User: What is the target, and where does the binder sit on it?

Reply: The target is an RNA 2',3'-cyclic phosphodiesterase from Alicyclobacillus. The site combines a helical surface with neighboring strands, and a 64-residue minibinder lies across both. Every structure and every effect on binding described here is computed by a model, not measured.

User: Here is the target sequence: MTAVARLFIGVELDAAAKETLRRWQDRLRAWGVTARWTRAPLLHMTVLFLGEVPETDVDAVAAASTYMLAEEQAVVLTVDRLGMFWRNRILWAGTPPACAAEFARVHHRLAAGLRADLGLVIDDRPFQAHITLARDLHRPFPTDWLRHPGFPDAGFCMPVNALALFASERPAGQVVHRALVRLPFGRSAGRC

And here is the starting binder: MESRFEPVEVSARIRGKDYVFDFVFLRGTSDREIERRIRRFFRRLRRRYKIRDLRLNLRIRRRQ

Structure prediction before any mutation:
């Protein structure tokens, strides 16, 4: 049995973005939403989930991903809505369709390159740009609450000039997402 | 807890453009094995993308 690492490529959120999302979580909680809330260190947006990769292949995953992104245009992340995957009981923060399409392009580029270069088995389910805010959501909630006057802010905009390769681990039984390396885009993002 | 992995930086010049690659190895991987795997990766990359102009500057540098 070969040892494996559980990997994904994703966006590290900056402190301001995380603070906005924390305020969203707090307000939803105060308004009666019951769920298991994502801790601030775990807030992120997955771009490509790789699953279990043999530990001896992680070197190549990092390097190939670097090459894939070196000619790519960086993306501006805009988060301006709430949603849920009700069947999965997941509450999430979401992006406008244009922003989702930009990240879908990056997702498809990485997936195609990693399959071709390394023969990785990568899930072919459609990409859905989202940031999980909570799991085990007890009841559906009105997603238009973001537009309510009492909601703390309308979201954020964050240039994404690099992705990161993450390893998902459970030291002492708690999930940790460790950024192993930074994966820069070849061209910087525009302004917000 | 500290990651089981560590990055290793490698520079390469591909078709006249400079790239910096961060490979990621298990801690404790020998320099010889690291070099072997890096060279193998660039041979595969060269073949996959039909690269004729690739110069590898292989100097193993661990970040820290």
């Amino acid at each position: 049995m070969t040892a494996v690492a559980r990997l994904f490529i994703g966006v590290e959120l900056d402190a301001a973005a995380k603070e906005t999302l924390r305020r969203w979580q707090d307000r939803l909680r105060a308004w009666g939403v019951t769920a298991r809330w994502t801790r601030a260190p775990l807030l992120h947006m997955t771009v490509l989930f790789l699953g279990e990769v043999p530990e001896t292949d992680v070197d190549a995953v990092a390097a190939a991903s670097t090459y894939m992104l070196a000619e790519e245009q960086a993306v501006v992340l805009t988060v301006d809505r709430l949603g849920m995957f009700w069947r999965n009981r997941i509450l999430w923060a979401g992006t406008p369709p244009a922003c989702a399409a930009e990240f879908a392009r990056v997702h498809h580029r990485l997936a195609a390159g990693l399959r071709a270069d390394l023969g990785l088995v990568i899930d072919d389910r459609p990409f859905q740009a989202h940031i999980t805010l909570a799991r085990d959501l007890h009841r559906p909630f009105p997603t238009d609450w973001l537009r309510h006057p009492g909601f703390p802010d309308a979201g954020f905009c964050m240039p994404v000039n690099a992705l990161a390769l993450f390893a998902s681990e459970r030291p002492a039984g708690q999930v940790v997402h460790r950024a192993l390396v930074r994966l820069p885009f070849g061209r910087s993002a525009g302004r917000c | 807890m500290e990651s089981r992995f560590e990055p290793v930086e490698v520079s390469a010049r591909i078709r006249g453009k400079d790239y910096v690659f961060d490979f990621v190895f298990l801690r404790g991987t020998s320099d010889r094995e690291i070099e072997r795997r890096i060279r193998r990766f660039f041979r595969r990359l060269r073949r996959r993308y039909k690269i004729r102009d690739l110069r590898l500057n292989l100097r193993i540098r661990r970040r820290q």

The first trial is Phe5→Trp, in the binder's first strand. What happens?

Reply: Phe5 rests against target Ala5, Glu55, Val58 and Leu180. With Trp, predicted binding is improved, and this becomes the parent sequence. The larger ring keeps those neighbors and probably covers the mostly nonpolar patch more fully. Binder Arg4 also gains a salt bridge to target Glu169, while binder Met1 loses its backbone hydrogen bond to target Arg178.

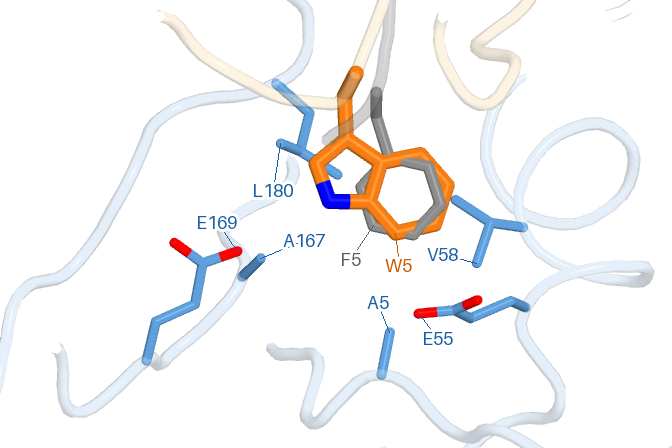
Phe5→Trp near target Ala5, Glu55, Val58 and Leu180, with the old side chain gray, the new one orange and target residues blue. Each close-up shows one of several predicted models, with close polar atoms joined by dashes; a bond that most other predictions lack is treated as absent in the text.

User: What about Trp5→Tyr?

Reply: Trp5 spans that same patch. The Tyr variant is a poorer predicted binder, so Trp stays. Tyr reaches only target Val58 and Leu180, and binder Arg4 loses its new salt bridge. A smaller ring with a polar tip seems to suit this surface less well.

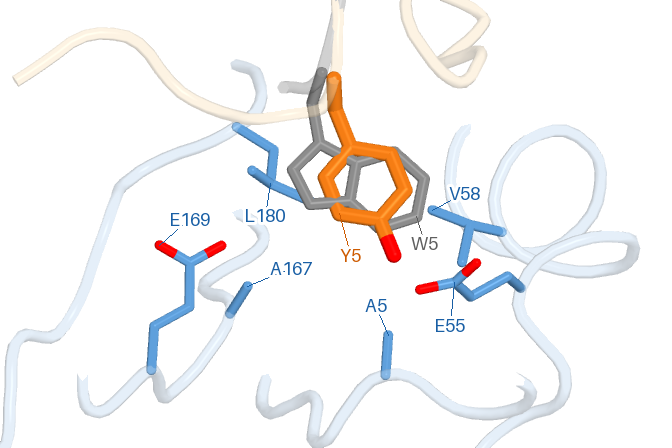
Trp5→Tyr beside target Ala5, Glu55, Val58 and Leu180.

User: And Tyr49→His, in the binder's helix?

Reply: Tyr49 touches target Tyr67 and Asp117 and hydrogen-bonds to the latter. The edit is computed to be favorable and joins the parent sequence. His makes the same contacts, so they don't explain the gain, though a compact polar ring is a plausible partner for a carboxylate.

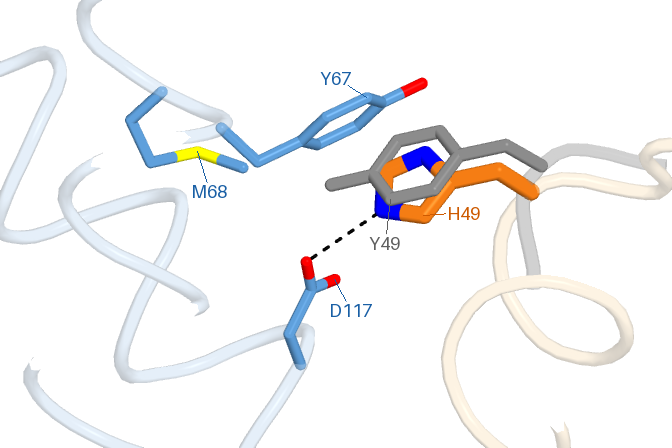
Tyr49→His with target Tyr67, Met68 and Asp117.

User: How does Glu2→Arg/Tyr19→Ile/Asp22→Tyr/Ser30→Pro fare?

Reply: In the binder's second strand, Tyr19 lies against target Tyr67 and Ala70 and hydrogen-bonds to Glu71, while Asp22 touches target Val181. Glu2 and Ser30 are loop residues without lasting target contacts. Predicted binding is greatly reduced, and the set is dropped. The model cannot place this variant reliably. Losing Tyr19's ring and hydroxyl could matter, but no single edit can be blamed.

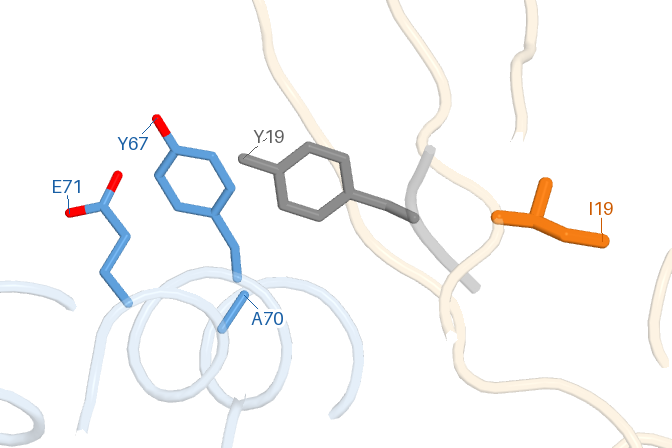
Tyr19→Ile near target Tyr67, Ala70 and Glu71.

User: Next is Trp5→Phe/Lys17→Arg/Leu45→Phe/Arg61→Lys.

Reply: In the current parent sequence, Trp5 covers its patch and also hydrogen-bonds to target Glu169. Lys17 forms a salt bridge with target Glu71, Leu45 touches target Tyr67, and Arg61 has no regular partner. Predicted binding is essentially unchanged, and the parent sequence stands. Phe5 loses target Glu55 and Glu169, while Arg17 and Phe45 keep their partners. Binder Met1, Arg4 and Pro7 gain contacts as Tyr19 and Val24 lose some, so the effects may offset one another.

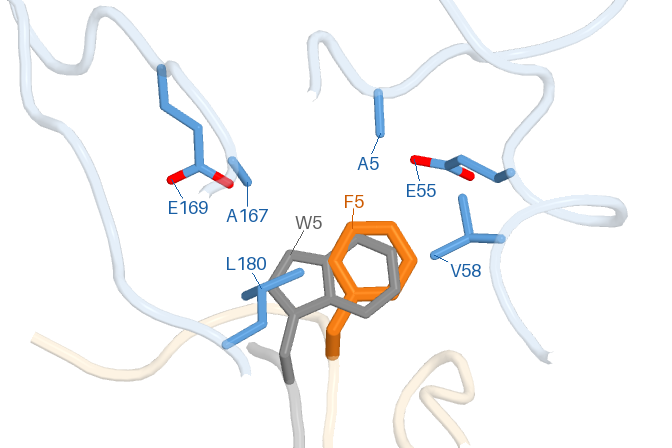
Trp5→Phe among target Ala5, Glu55, Val58, Glu169 and Leu180.

User: What comes of Phe23→Asp/Leu26→Glu/Phe41→Tyr/His49→Phe?

Reply: On the target, Phe23 touches Asp59 and Ala63, Leu26 touches Glu55, Phe41 covers Ala60, Ala63 and Ala64, and His49 contacts Tyr67 and Asp117. This variant is expected to be a much weaker binder and is set aside. Its position on the target is uncertain. Placing acids beside target Asp59 and Glu55 may cause repulsion, and Phe49 cannot offer a side-chain hydrogen bond, but these effects are not separated.

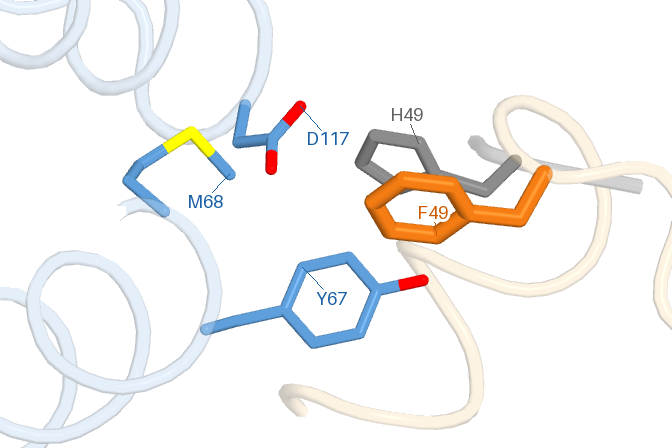
His49→Phe near target Tyr67, Met68 and Asp117, with the variant laid onto the earlier design's pose.

User: What does Arg37→Lys do?

Reply: Arg37, in the binder's helix, touches target Thr56, hydrogen-bonds to its backbone and forms a salt bridge with target Asp59. Lys is predicted to be tolerated, with no clear gain, so Arg remains. Both polar interactions survive, suggesting that either long, positive side chain can serve.

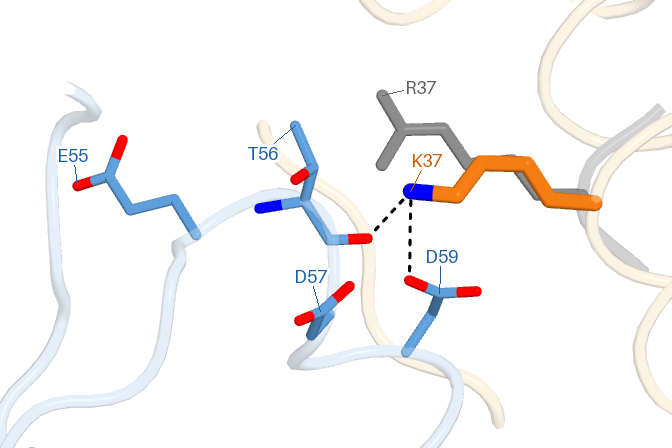
Arg37→Lys beside target Thr56 and Asp59.

User: And Asp22→Tyr alone?

Reply: Asp22 touches just target Val181. The edit is predicted to be advantageous and is carried forward. Tyr22 extends over target Val181 and Pro184, and its backbone hydrogen-bonds to target Ala63 and Thr66. A ring probably suits this nonpolar stretch better than a charge does. The gain comes despite binder Trp5 losing target Ala5 and Glu169, and even though this edit was part of an earlier unfavorable set.

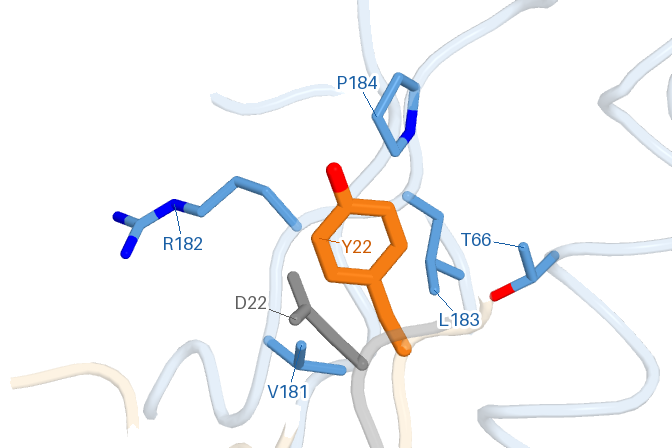
Asp22→Tyr with target Thr66, Val181, Leu183 and Pro184.

User: How about Lys17→Arg alone?

Reply: Lys17, in the binder's second strand, pairs with target Glu71. The swap leaves predicted binding about the same and is not adopted. Arg forms the same salt bridge, apparently adding nothing.

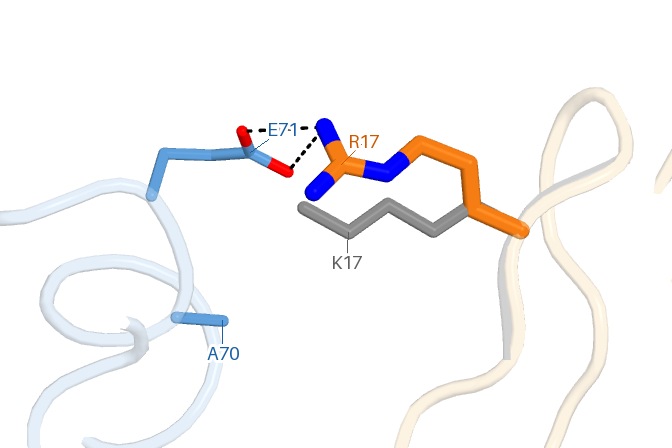
Lys17→Arg near target Ala70 and Glu71.

User: What happens with Arg37→Val?

Reply: Arg37 holds the backbone of target Thr56 and the charge of Asp59. Val is computed to be unfavorable, so Arg stays. Val touches Asp59 but makes neither polar interaction, and binder Tyr22 loses target Thr66 and Pro184. Since Lys was tolerated, reach and positive charge are probably what count.

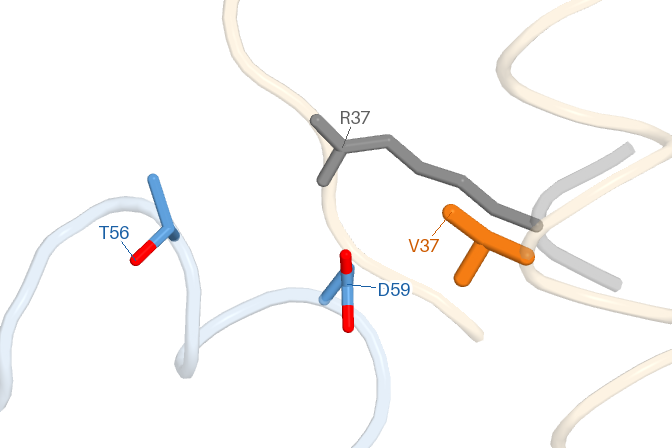
Arg37→Val beside target Thr56 and Asp59.

User: And Trp5→Leu?

Reply: Trp5 now lies against target Glu55, Val58 and Leu180. With Leu, predicted binding is reduced, and Trp is retained. Leu only grazes target Ala5 and Leu180, while binder Tyr19 and Tyr22 lose hydrogen bonds. Being nonpolar seems insufficient here without a broad ring.

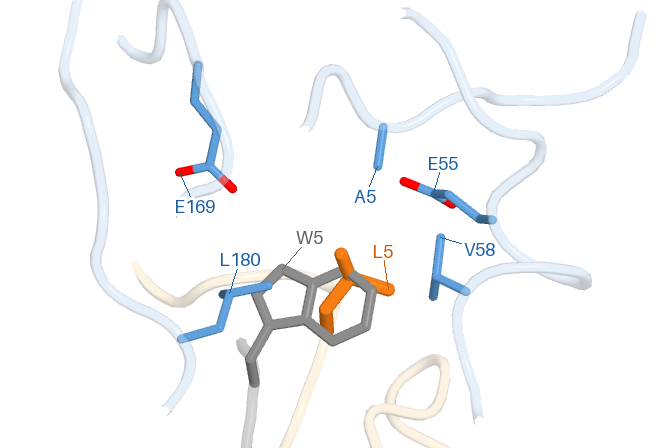
Trp5→Leu among target Ala5, Glu55, Val58 and Leu180.

User: What about Phe41→Val?

Reply: From the binder's helix, Phe41 covers target Ala60, Ala63 and Ala64. The edit is predicted to be severely damaging and is discarded. Val reaches only Ala60, and binder Tyr19 loses target Tyr67. Alanines present a low, flat surface, which probably takes a large side chain to cover.

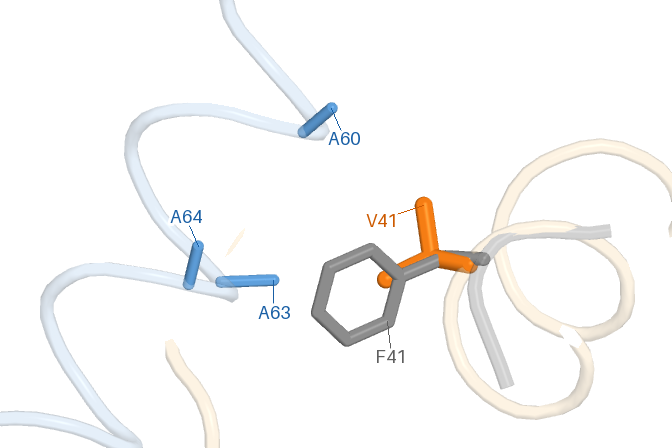
Phe41→Val over target Ala60, Ala63 and Ala64.

User: How does Pro7→Ala/Val20→Pro/Arg46→Lys/Arg63→Leu turn out?

Reply: Pro7, in the first strand, touches target Val181, and Val20, in the second, brushes target Thr66. Arg46 in the helix and Arg63 near the chain's end have no persistent target contacts. The variant is a better predicted binder and becomes the parent sequence. Ala7 and Pro20 keep the same neighbors, and Leu63 just reaches target Val181. Binder Trp5, Val24 and Ile51 gain contacts with target Ala5, Ala62 and Tyr67, respectively, while binder Lys17 loses its salt bridge and Tyr19 and Phe21 lose some packing. The binder may settle a little differently, but no one edit can take the credit.

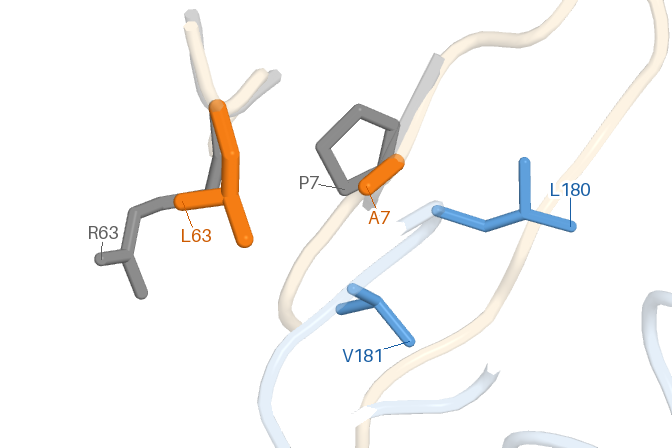
Pro7→Ala/Arg63→Leu near target Leu180 and Val181.

User: What about Gln64→Asn?

Reply: Gln64 ends the binder and has no consistent contact with the target. Predicted binding is practically unchanged, so Gln stays. Asn finds no partner either, which likely explains the indifference.

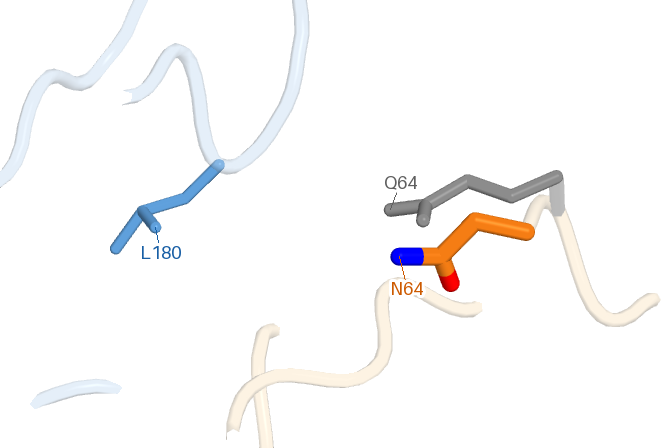
Gln64→Asn with target Leu180.

User: What does Phe41→Val do in this parent sequence?

Reply: Phe41 still spans target Ala60, Ala63 and Ala64. The variant is expected to be a weaker binder, though the drop is smaller than before, and Phe is kept. Val again touches only Ala60. Binder Leu45 now reaches target Ala64, perhaps compensating in part, but binder Arg48 loses a salt bridge to target Asp117.

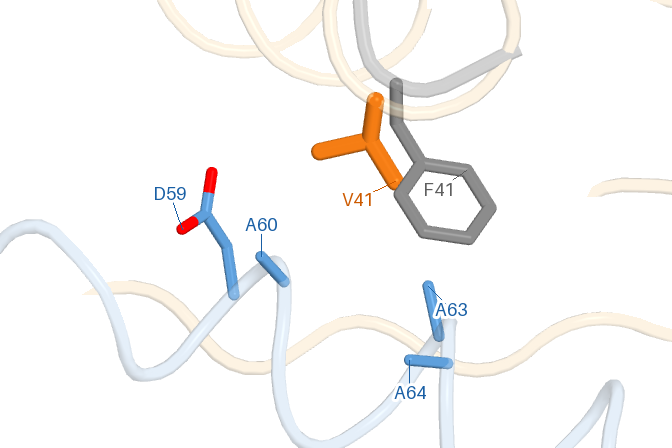
Phe41→Val near target Asp59, Ala60, Ala63 and Ala64.

User: And Phe21→Val/Val24→Asp/Phe25→Tyr/Leu45→Ala?

Reply: Phe21 lies against target Thr66 and Tyr67. Val24 nestles among target Val58, Ala62, Leu180 and Val181, with a backbone hydrogen bond to Asp59. Phe25 touches target Asp59, and Leu45 touches target Tyr67. The set is computed to be strongly unfavorable and is not kept. No dependable binding arrangement emerges. Burying a charge at position 24 and shrinking side chains around target Tyr67 are both plausible causes, though neither is isolated.

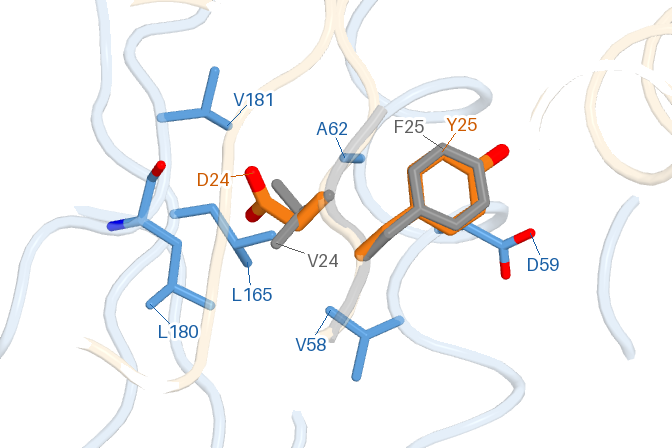
Val24→Asp/Phe25→Tyr near target Val58, Asp59, Ala62, Leu180 and Val181, with the variant laid onto the earlier design's pose.

User: Which design is best overall?

Reply: It carries Phe5→Trp/Pro7→Ala/Val20→Pro/Asp22→Tyr/Arg46→Lys/Tyr49→His/Arg63→Leu. It is a far better predicted binder than the start, and its interface is modelled with confidence.

Its sequence is: MESRWEAVEVSARIRGKDYPFYFVFLRGTSDREIERRIRRFFRRLKRRHKIRDLRLNLRIRRLQ

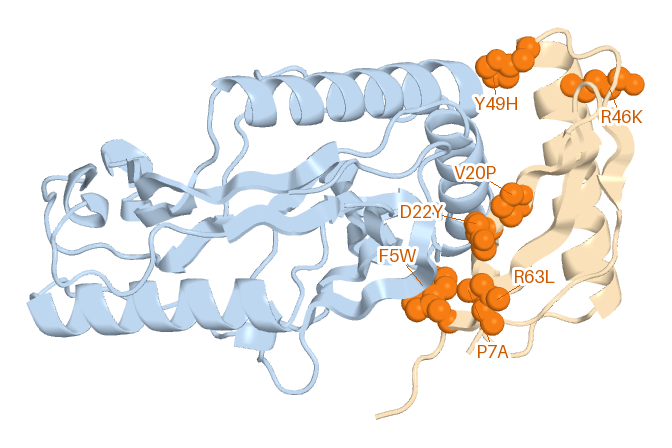
The whole final complex, with the target pale blue, the binder pale orange and side chains that differ from the start as orange spheres.

User: So what does this target want from a binder?

Reply: The predictions favor broad rings over its nonpolar patches: Trp at binder position 5 against target Val58 and Leu180, Tyr at 22 over target Val181 to Pro184, and Phe at 41 across the target's helical alanines. Beside the target's acids, they favor Arg or Lys at 37 for Asp59, and His over Tyr at 49 for Asp117.

Binder Tyr19, Phe21, Phe23, Val24, Phe25, Leu26 and Leu45 supply much of the remaining packing. Keeping their largely nonpolar side chains looks prudent, although they change only in combined trials. Conservative swaps at 17 and 64 make little predicted difference.

The predictions argue against Tyr or Leu at 5, Val at 41 and a short, uncharged side chain at 37. More tentatively, they disfavor new acids at 23, 24 and 26, where the charge would face the target's own acids or its nonpolar surface.